# Side-chain replacements in a nanobody against a tRNA adenosine deaminase

The target was a tRNA-specific adenosine deaminase from Verrucomicrobiota, possibly one domain of the full protein. The site combined a strand surface with neighbouring helices and loops, mixing hydrophobic and charged side chains.

Target sequence: MQTTRKPAPECPFEKRFPSQLLRDDTFFMTLAYNQAIDAWRRGEVPVGAVIEREGEIVALAHNTVENSRDPTAHAELLAITQAARALGDWRLEGCTLYVTKEPCPMCSGAVLMSRLKRVCYAVRDPKMGCLGGASDLNAIPTINHHLEISAGEIMEEDCRVLLQTFFRLKR

Starting nanobody (VHH): EVQLVESGGGLVQAGESLRLSCAASGSTFEFVNMGWYRQPPGKQREGVAAIVVQGVILYAESVKGRFAISKANAKNTVYLQMNSLRPEDTAVYYCKVYVRPDSYWGQGTQVTVSS

The two are predicted to dock like this:
């Protein structure tokens, strides 16, 4: 009959309420961090993403690979789709993506194709990251669009502990 | 062009409630973001509450649990229910909406909370 599945561990971290005085990098990365907590609470790898343009939030997304049964349902890809719909344009010019972990090869390519101005990621991924970790798709000299990249400057420790704790407890 | 008309401000005593309204006029809109900001006397303007993409609601820590933002899409109106008001909530309250590609601000409405 039905085998017992190991339940998802409860998330030991709480969402944060960033200051409303300025919508700076910390404000948006905090929202991405909160999205990562939502991912954890839904049994997903805790990666969250936010896209903004000129201070307006145009995407809030988190990883949903398991729940969508879709290997491409990464926070970044879902956020790009949301932002395009919100802006009415596939070109995300002037937008910044905030994501709690360095984009994988798929998402790094999607970010470049979307014409995003800037990507800010918290945790480097030396195994799968393709915006500076394992490789850097943004450094290809012949591509027609290049990103501004901010790596590991905002909430790196918080996002790293979140990811590491998830995988430790899931064992 | 979108015009925003705020209403519901006034003078109240601490502990009382007010409900602010912000009605958008003009063409049919799909609001991407909508929110309330306030500028206390002699201070910088600060965000209070917002409804953003995916229906996500954001609150400033100082108002969480006391204020509630909501919207009526059929009326192009956003509301701010302000309960348990304190003297430090005294400010000019502004509504802001983002209706691509532009943001629009209301004229502001004064809320004064006396001891």
């Amino acid at each position: 009959m039905q085998t017992t599945r190991k339940p998802a561990p409860e998330c030991p971290f709480e969402k944060r309420f960033p200051s409303q005085l300025l919508r700076d990098d910390t404000f948006f990365m905090t929202l991405a961090y909160n999205q990562a907590i939502d991912a954890w609470r839904r049994g997903e790898v805790p990666v969250g993403a936010v896209i903004e343009r000129e201070g307006e939030i145009v995407a809030l997304a988190h990883n949903t690979v398991e729940n969508s049964r879709d290997p491409t349902a990464h926070a970044e890809l879902l956020a790009i789709t949301q932002a395009a719909r919100a802006l009415g344009d596939w070109r995300l010019e002037g937008c910044t993506l905030y994501v709690t972990k360095e984009p994988c090869p798929m998402c790094s390519g999607a970010v470049l194709m979307s014409r995003l101005k800037r990507v800010c990621y918290a945790v480097r991924d030396p195994k799968m990251g393709c915006l500076g970790g394992a490789s850097d798709l943004n450094a290809i000299p012949t591509i027609n669009h290049h990103l501004e990249i901010s790596a590991g400057e905002i909430m790196e420790e918080d996002c790293r502990v979140l990811l590491q704790t998830f995988f430790r407890l899931k064992r | 062009e979108v015009q925003l008309v705020e209403s519901g401000g006034g003078l109240v005593q601490a502990g009382e409630s007010l409900r602010l309204s912000c009605a958008a006029s003009g063409s049919t809109f799909e609001f991407v973001n909508m929110g309330w900001y306030r500028q206390p006397p002699g201070k910088q303007r600060e965000g209070v509450a917002a409804i953003v993409v995916q229906g996500v609601i954001l609150y400033a820590e100082s108002v969480k649990g006391r204020f509630a933002i909501s919207k009526a899409n059929a009326k192009n109106t956003v509301y701010l229910q302000m309960n348990s008001l304190r003297p430090e909530d005294t400010a000019v309250y502004y509504c802001k909406v983002y209706v691509r590609p532009d943001s629009y601000w209301g004229q502001g409405t004064q809320v004064t909370v006396s001891s």

Numbering runs sequentially along each chain, not by an antibody scheme. All structures and binding effects here were computed and remain to be tested by experiment.

At the start, the binder's CDR2 lay across target residues Ile57 to Leu60 and reached Leu31 and Gln82. CDR1 met target Glu56, Ile57 and Ala86, while CDR3 engaged Glu56 and the stretch around Leu87. Each mutant was built on the running best and compared with it.

## 1. Y98F

The CDR3 replacement Y98F improved the modelled interface. Binder Tyr98 had packed against target Glu56; phenylalanine kept that contact and added target Leu87, while the backbone of binder Pro101 gained a hydrogen bond to target Arg53. Without its hydroxyl, the ring may have settled more easily beside the leucine in this background. This mutant became the running best.

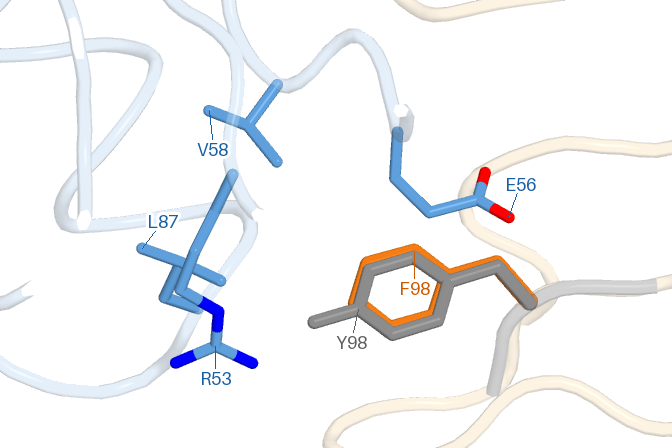
Y98F near target Arg53, Glu56, Val58 and Leu87, with the old side chain gray, the new one orange and target residues blue. Each close-up shows one of several predicted models, with close polar atoms joined by dashes; only those that persist from model to model count as bonds in the text.

## 2. F98R

With F98R, the modelled interface deteriorated sharply. No reliable binding pose emerged, so the arginine's contacts could not be read. The ring it displaced had rested on target Glu56 and Leu87, and a flexible, charged chain was probably a poor substitute despite the nearby acid. Binder Phe98 stayed.

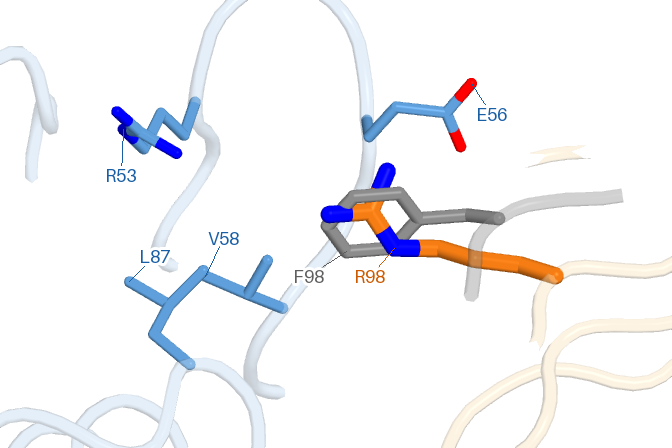
F98R with target Arg53, Glu56, Val58 and Leu87.

## 3. Y59I, R100Y and S103N

Combining Y59I, R100Y and S103N made the modelled interface deteriorate. In CDR3, Arg100 had hydrogen-bonded to the backbone of target Arg85 and Ala86 and packed on Ala86 and Leu87; tyrosine kept only the Leu87 contact. Binder Asn103 preserved serine's hydrogen bond to target Glu56 and added packing, while position 59 in CDR2 remained peripheral. The lost backbone bonds were a plausible cost, and the mutant was dropped.

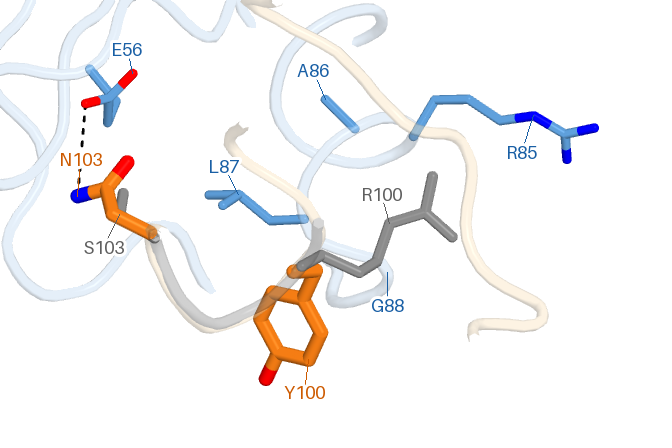
R100Y and S103N beside target Glu56, Arg85, Ala86, Leu87 and Gly88.

## 4. V32T

V32T in CDR1 caused a large deterioration of the modelled interface. Valine had grazed target Ile57 and Ala86, and the similarly shaped but more polar threonine grazed only Ala86. So small a contact change did not explain the result. The running best kept valine.

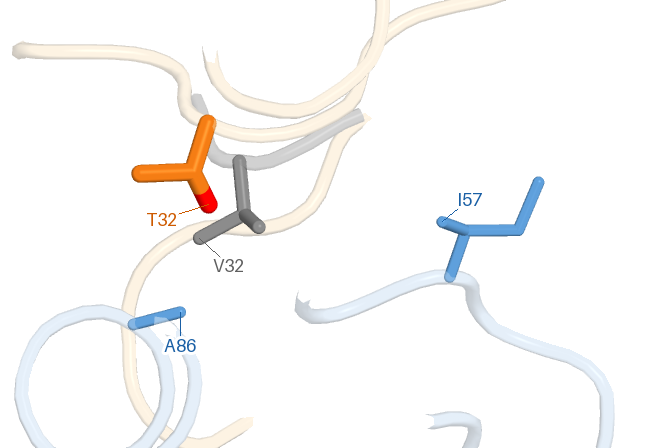
V32T next to target Ile57 and Ala86.

## 5. V32I, L58F and Y59E

The mutant carrying V32I, L58F and Y59E showed a severe deterioration of the modelled interface. In CDR2, Phe58 extended leucine's contact with target Leu31 to Pro18, Phe27 and Ile57. Binder Ile32 only brushed target Ala86, and binder Glu59 lost tyrosine's faint contacts with target Pro18 and Gln20. Broader packing at one position did not ensure a better design, and none of the replacements was kept.

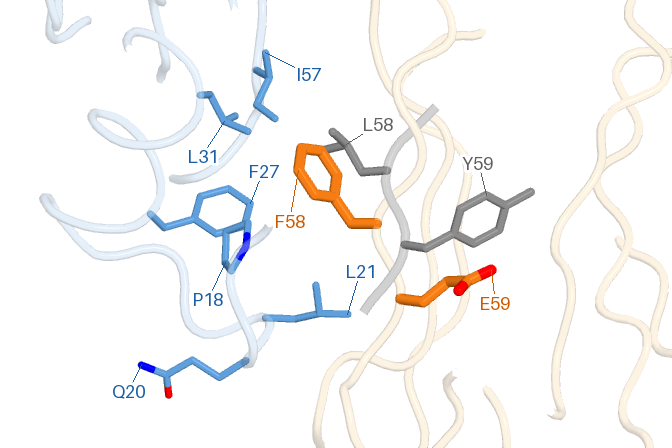
L58F and Y59E with target Pro18, Gln20, Leu21, Phe27, Leu31 and Ile57.

## 6. V53I, Q54K and R100W

After V53I, Q54K and R100W, the modelled interface deteriorated. In CDR2, Ile53 still covered target Val58 to Leu60 but lost Ile57, and Lys54 touched target Gln82 without glutamine's hydrogen bond. Binder Trp100 packed on target Arg53 and Leu87, trading arginine's backbone bonds at Arg85 and Ala86 for a bond at Leu87. Binder Pro101 also lost its bond to target Arg53. The thinner polar network may have outweighed the new packing, and the running best stood.

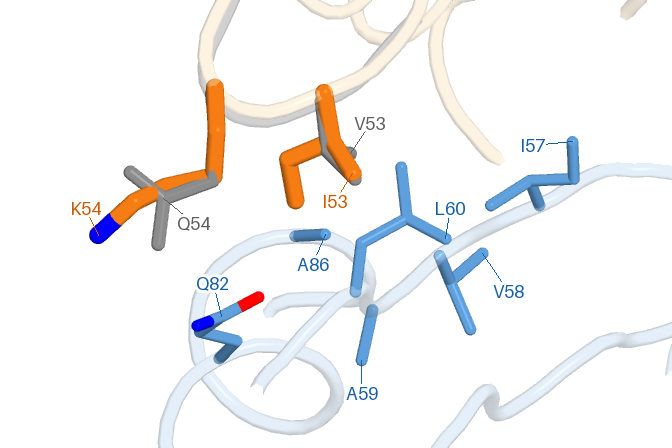
V53I and Q54K beside target Ile57, Val58, Ala59, Leu60, Gln82 and Ala86.

## 7. Y59W, K96I and R100Y

Y59W, K96I and R100Y together led to a steep deterioration of the modelled interface, with no dependable pose. The replacements removed the binder's Lys96, which had formed a salt bridge with target Glu56, and its Arg100, which had bonded to the target backbone. They also enlarged the peripheral residue 59. Their effects could not be separated, and all were discarded.

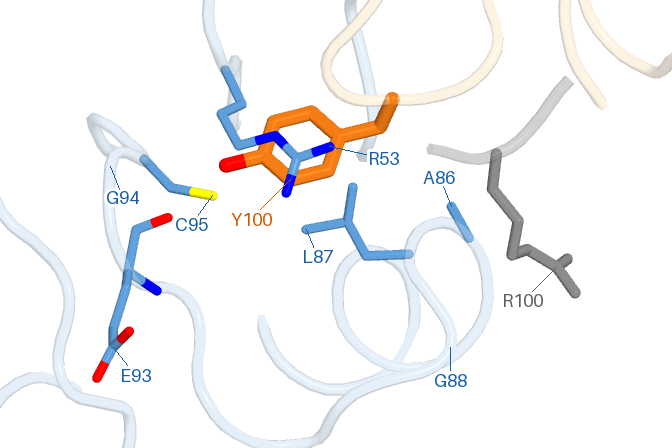
R100Y, laid onto the earlier design's pose, with target Arg53, Ala86, Leu87, Gly88, Glu93, Gly94 and Cys95.

## 8. V52N, V56L and P101L

Under V52N, V56L and P101L, the modelled interface deteriorated greatly, and the binder could not be placed with confidence. Its CDR2 valines 52 and 56 had packed on target Ile57 and Leu60, respectively, and its Pro101 backbone had bonded to target Arg53. A polar amide or extra bulk may have suited that hydrophobic strand poorly. The running best was unchanged.

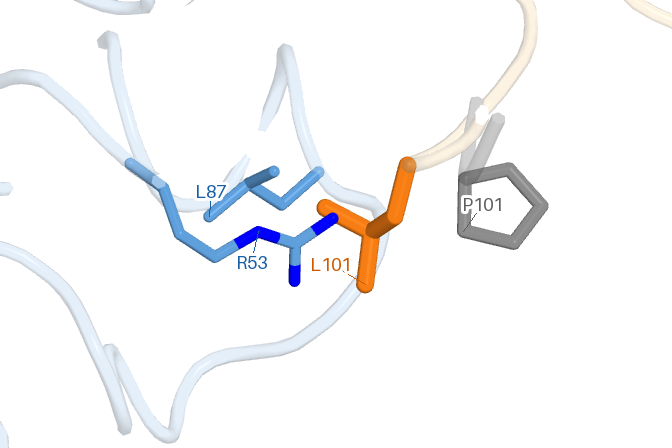
P101L, superimposed on the earlier design's pose, near target Arg53 and Leu87.

## 9. V53P, F98Y and P101R

With V53P, F98Y and P101R, the modelled interface improved. Binder Arg101 formed a salt bridge with target Asp89, bonded to the Arg91 backbone and packed on Leu87 and Arg53, despite sharing the latter's charge. The restored binder Tyr98 hydrogen-bonded to target Arg53 and added packing on Val58, which binder Val32 now also met.

Binder Pro53 kept valine's contacts except target Ala59. Binder Asn33 lost its hydrogen bond to target Glu56, and binder Arg100 lost its packing on target Ala86 and Leu87. The new CDR3 network plausibly outweighed these losses, though no replacement was isolated. All three entered the running best.

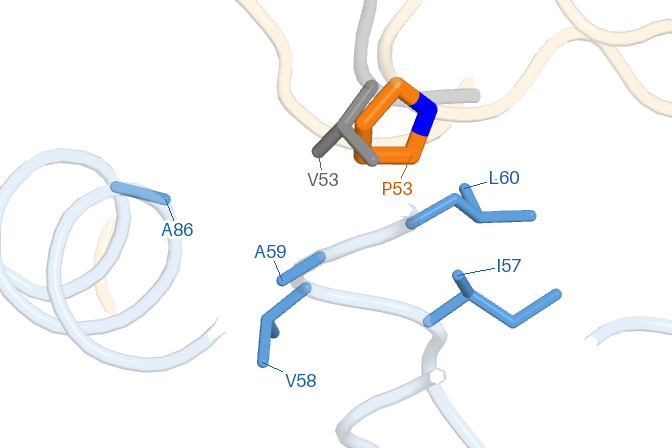
V53P against target Ile57, Val58, Ala59, Leu60 and Ala86.

## 10. V52T, L58I and Y98F

V52T, L58I and Y98F brought a marked deterioration of the modelled interface. Binder Phe98 lost tyrosine's bond to target Arg53 and its packing on Leu87. Binder Thr52 kept valine's contacts, but binder Ile58 lost target Phe27, and binder Pro53 lost target Ile57 and Leu60. New hydrogen bonds from binder Tyr37 and Gln54 evidently did not compensate. Y98F had helped earlier, so either the hydroxyl now mattered or the CDR2 replacements did the damage. The mutant was set aside.

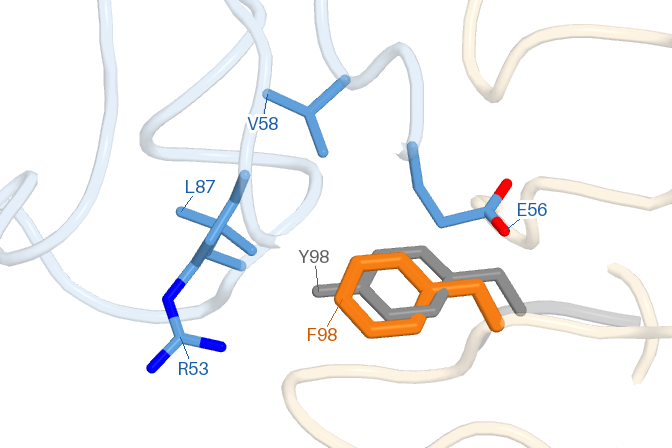
Y98F among target Arg53, Glu56, Val58 and Leu87.

## 11. V32T, M34E and K96H

Introducing V32T, M34E and K96H improved the modelled interface. Binder Thr32 kept target Ala86 but lost Val58, and binder His96 only skimmed target Glu56, giving up lysine's salt bridge. Position 34 in CDR1 made no lasting target contact before or after.

Elsewhere, binder Asn33 gained packing on target Glu56 and Ile57, and binder Gln54 bonded to target Gln82. Binder Pro53, Leu58 and Tyr98 lost target Leu60, Leu31 and Leu87, respectively. The direct contacts did not explain the gain, and the loops may have reseated. Although V32T alone had been very costly in an earlier background, this combination became the running best.

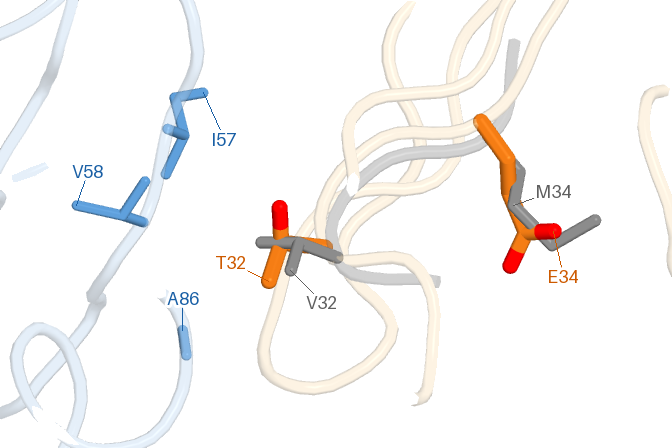
V32T and M34E with target Ile57, Val58 and Ala86.

## 12. F29S, F31I and I57L

The modelled interface of the F29S, F31I and I57L mutant deteriorated substantially. None of these binder positions touched the target consistently, before or after, so contacts offered no explanation. The phenylalanines may have supported the shape of CDR1. The original residues were retained.

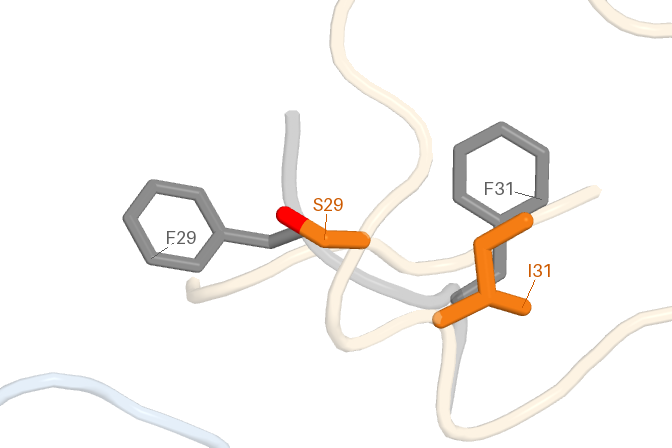
F29S and F31I, with no target residue close enough to be drawn.

## 13. Y59A, R100M and R101I

Y59A, R100M and R101I produced a major deterioration of the modelled interface and left no credible pose. Binder Tyr59 had only skirted target Pro18 to Gln20, and binder Arg100 had packed on target Leu87. Isoleucine at 101 could not reproduce arginine's salt bridge to target Asp89 or its side-chain bond to the Arg91 backbone, a likely part of the loss. The running best held.

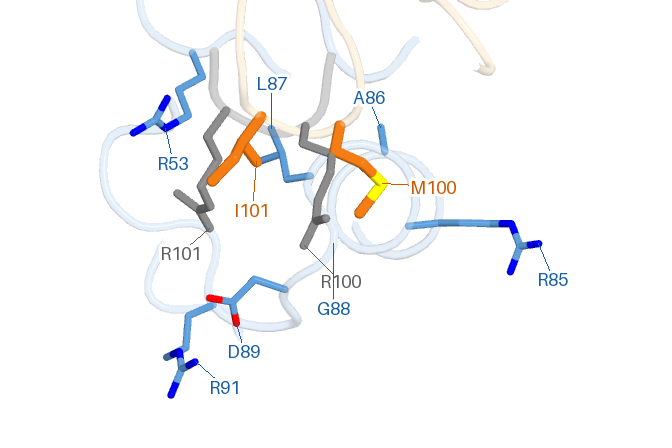
R101I and R100M, overlaid on the earlier design's pose, with target Arg53, Arg85, Ala86, Leu87, Gly88, Asp89 and Arg91.

## 14. T28V, V56L and H96K

When T28V, V56L and H96K were combined, the modelled interface deteriorated heavily. Binder Lys96 regained the salt bridge to target Glu56, binder Leu56 still packed on target Leu60, and position 28 in CDR1 stayed out of contact. Binder Gln54 swapped packing on target Leu60 for a bond to its backbone, and binder Leu58 recovered target Leu31. However, binder Thr32 and Asn33 lost their packing on target Ala86 and Glu56, suggesting that CDR1 had shifted. The replacements were not kept.

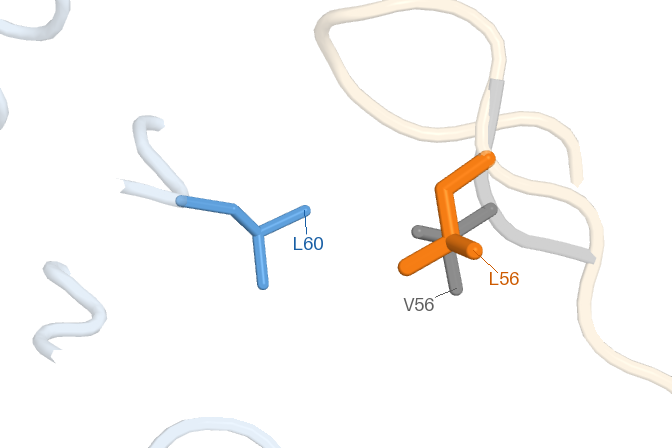
V56L beside target Leu60.

## 15. A50G, Q54N and R100K

A50G, Q54N and R100K made the modelled interface deteriorate. In CDR2, Gly50 lost alanine's light contacts with target Gln20 and Arg23. The shorter Asn54 bonded to the target Leu60 backbone, losing glutamine's packing there and its bond to Gln82. Binder Lys100 merely brushed target Leu87 and its neighbours. Binder Thr32 moved from target Ala86 to Val58, and binder Asn33 lost its packing on target Glu56. Reduced reach may have loosened the fit, and the running best remained.

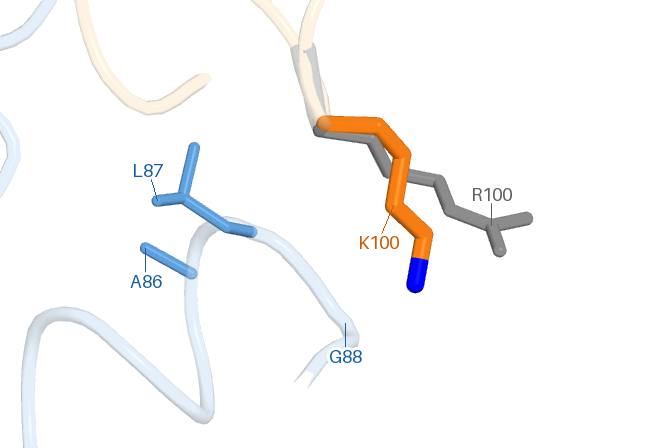
R100K near target Ala86, Leu87 and Gly88.

## 16. F31I, Q54G and V56L

With F31I, Q54G and V56L, the modelled interface deteriorated drastically and no pose could be trusted. Glycine removed the binder side chain that had packed on target Leu60 and bonded to Gln82, while leucine enlarged the other binder residue resting on Leu60. Binder Phe31 had made no stable contact. Disturbed CDR2 packing was one possible cause, and the mutant was rejected.

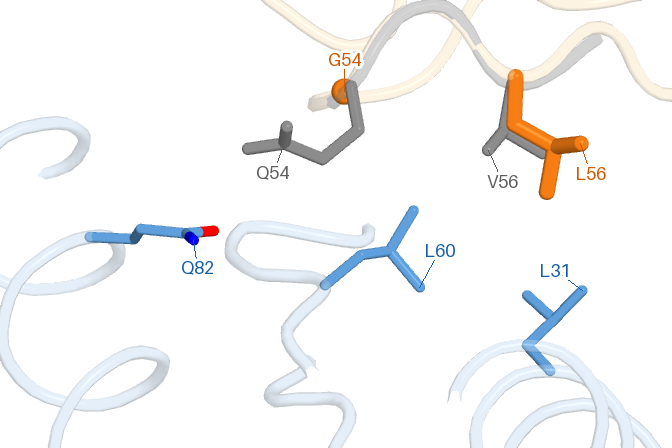
V56L and Q54G, laid onto the earlier design's pose, with target Leu31, Leu60 and Gln82.

## 17. T32V, N33A and R101P

Following T32V, N33A and R101P, the modelled interface deteriorated severely, without a convincing pose. Binder Thr32 had rested on target Ala86. Alanine removed binder Asn33's amide, which had bonded to the target Ile57 backbone, and proline removed binder Arg101's link to target Asp89. Valine and proline had both been tolerated in earlier designs, which pointed to N33A or to the changed background. Nothing was carried forward.

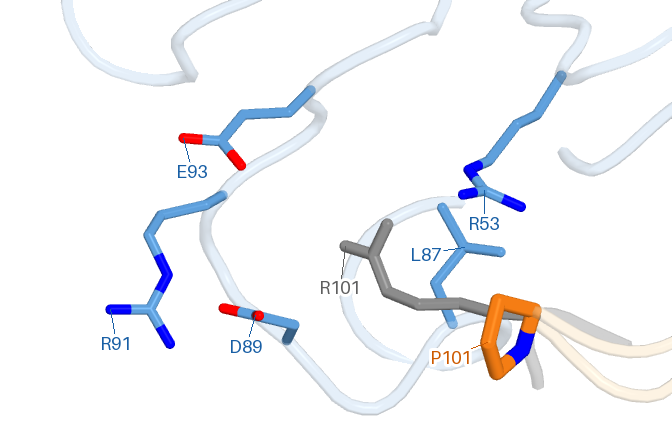
R101P, placed on the earlier design's pose, with target Arg53, Leu87, Asp89, Arg91 and Glu93.

## What the predictions favored

The best design overall was mutant 11, which differed from the start by V32T, M34E, V53P, K96H and P101R. Its modelled interface was greatly improved and confidently predicted.

Final sequence: EVQLVESGGGLVQAGESLRLSCAASGSTFEFTNEGWYRQPPGKQREGVAAIVPQGVILYAESVKGRFAISKANAKNTVYLQMNSLRPEDTAVYYCHVYVRRDSYWGQGTQVTVSS

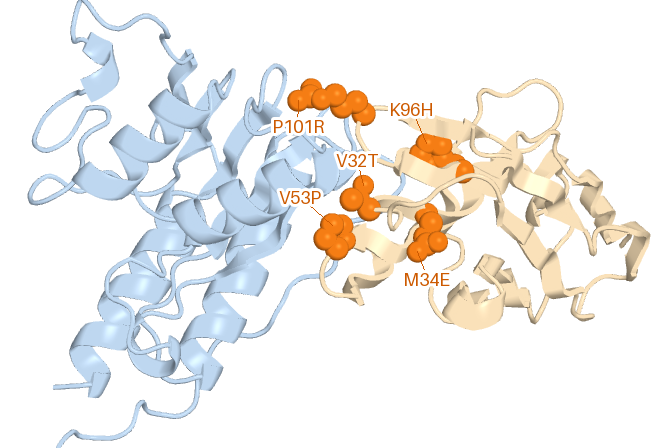
The whole final complex, with the target pale blue, the binder pale orange and side chains that differ from the start as orange spheres.

The predictions favored compact, nonpolar CDR2 residues on the target's hydrophobic surface: binder Val52 and Pro53 on Ile57 and Val58, binder Val56 on Leu60, and binder Leu58 on Phe27. Beside these, binder Asn33 supplied an amide for the target Ile57 backbone, and binder Gln54 had the length to reach target Gln82. Binder Thr32 rested on target Ala86, while framework Glu46, Glu61 and Lys64 met target Leu21, Ser19 and Phe17.

In CDR3, the models favored an aromatic ring at 98 over target Glu56, finally as a tyrosine bonded to target Arg53. They also favored arginine at 100 beside target Leu87, and at 101 reaching target Asp89 and the Arg91 backbone. A salt bridge from binder position 96 proved dispensable.

The predictions argued against arginine at binder position 98, and against threonine at 32 in the early background. More tentatively, because these were tried only in combination, they disfavored leucine at 56, polar residues at 52, and replacing the binder's Phe31, Asn33, Gln54, Leu58, Tyr59 or either CDR3 arginine.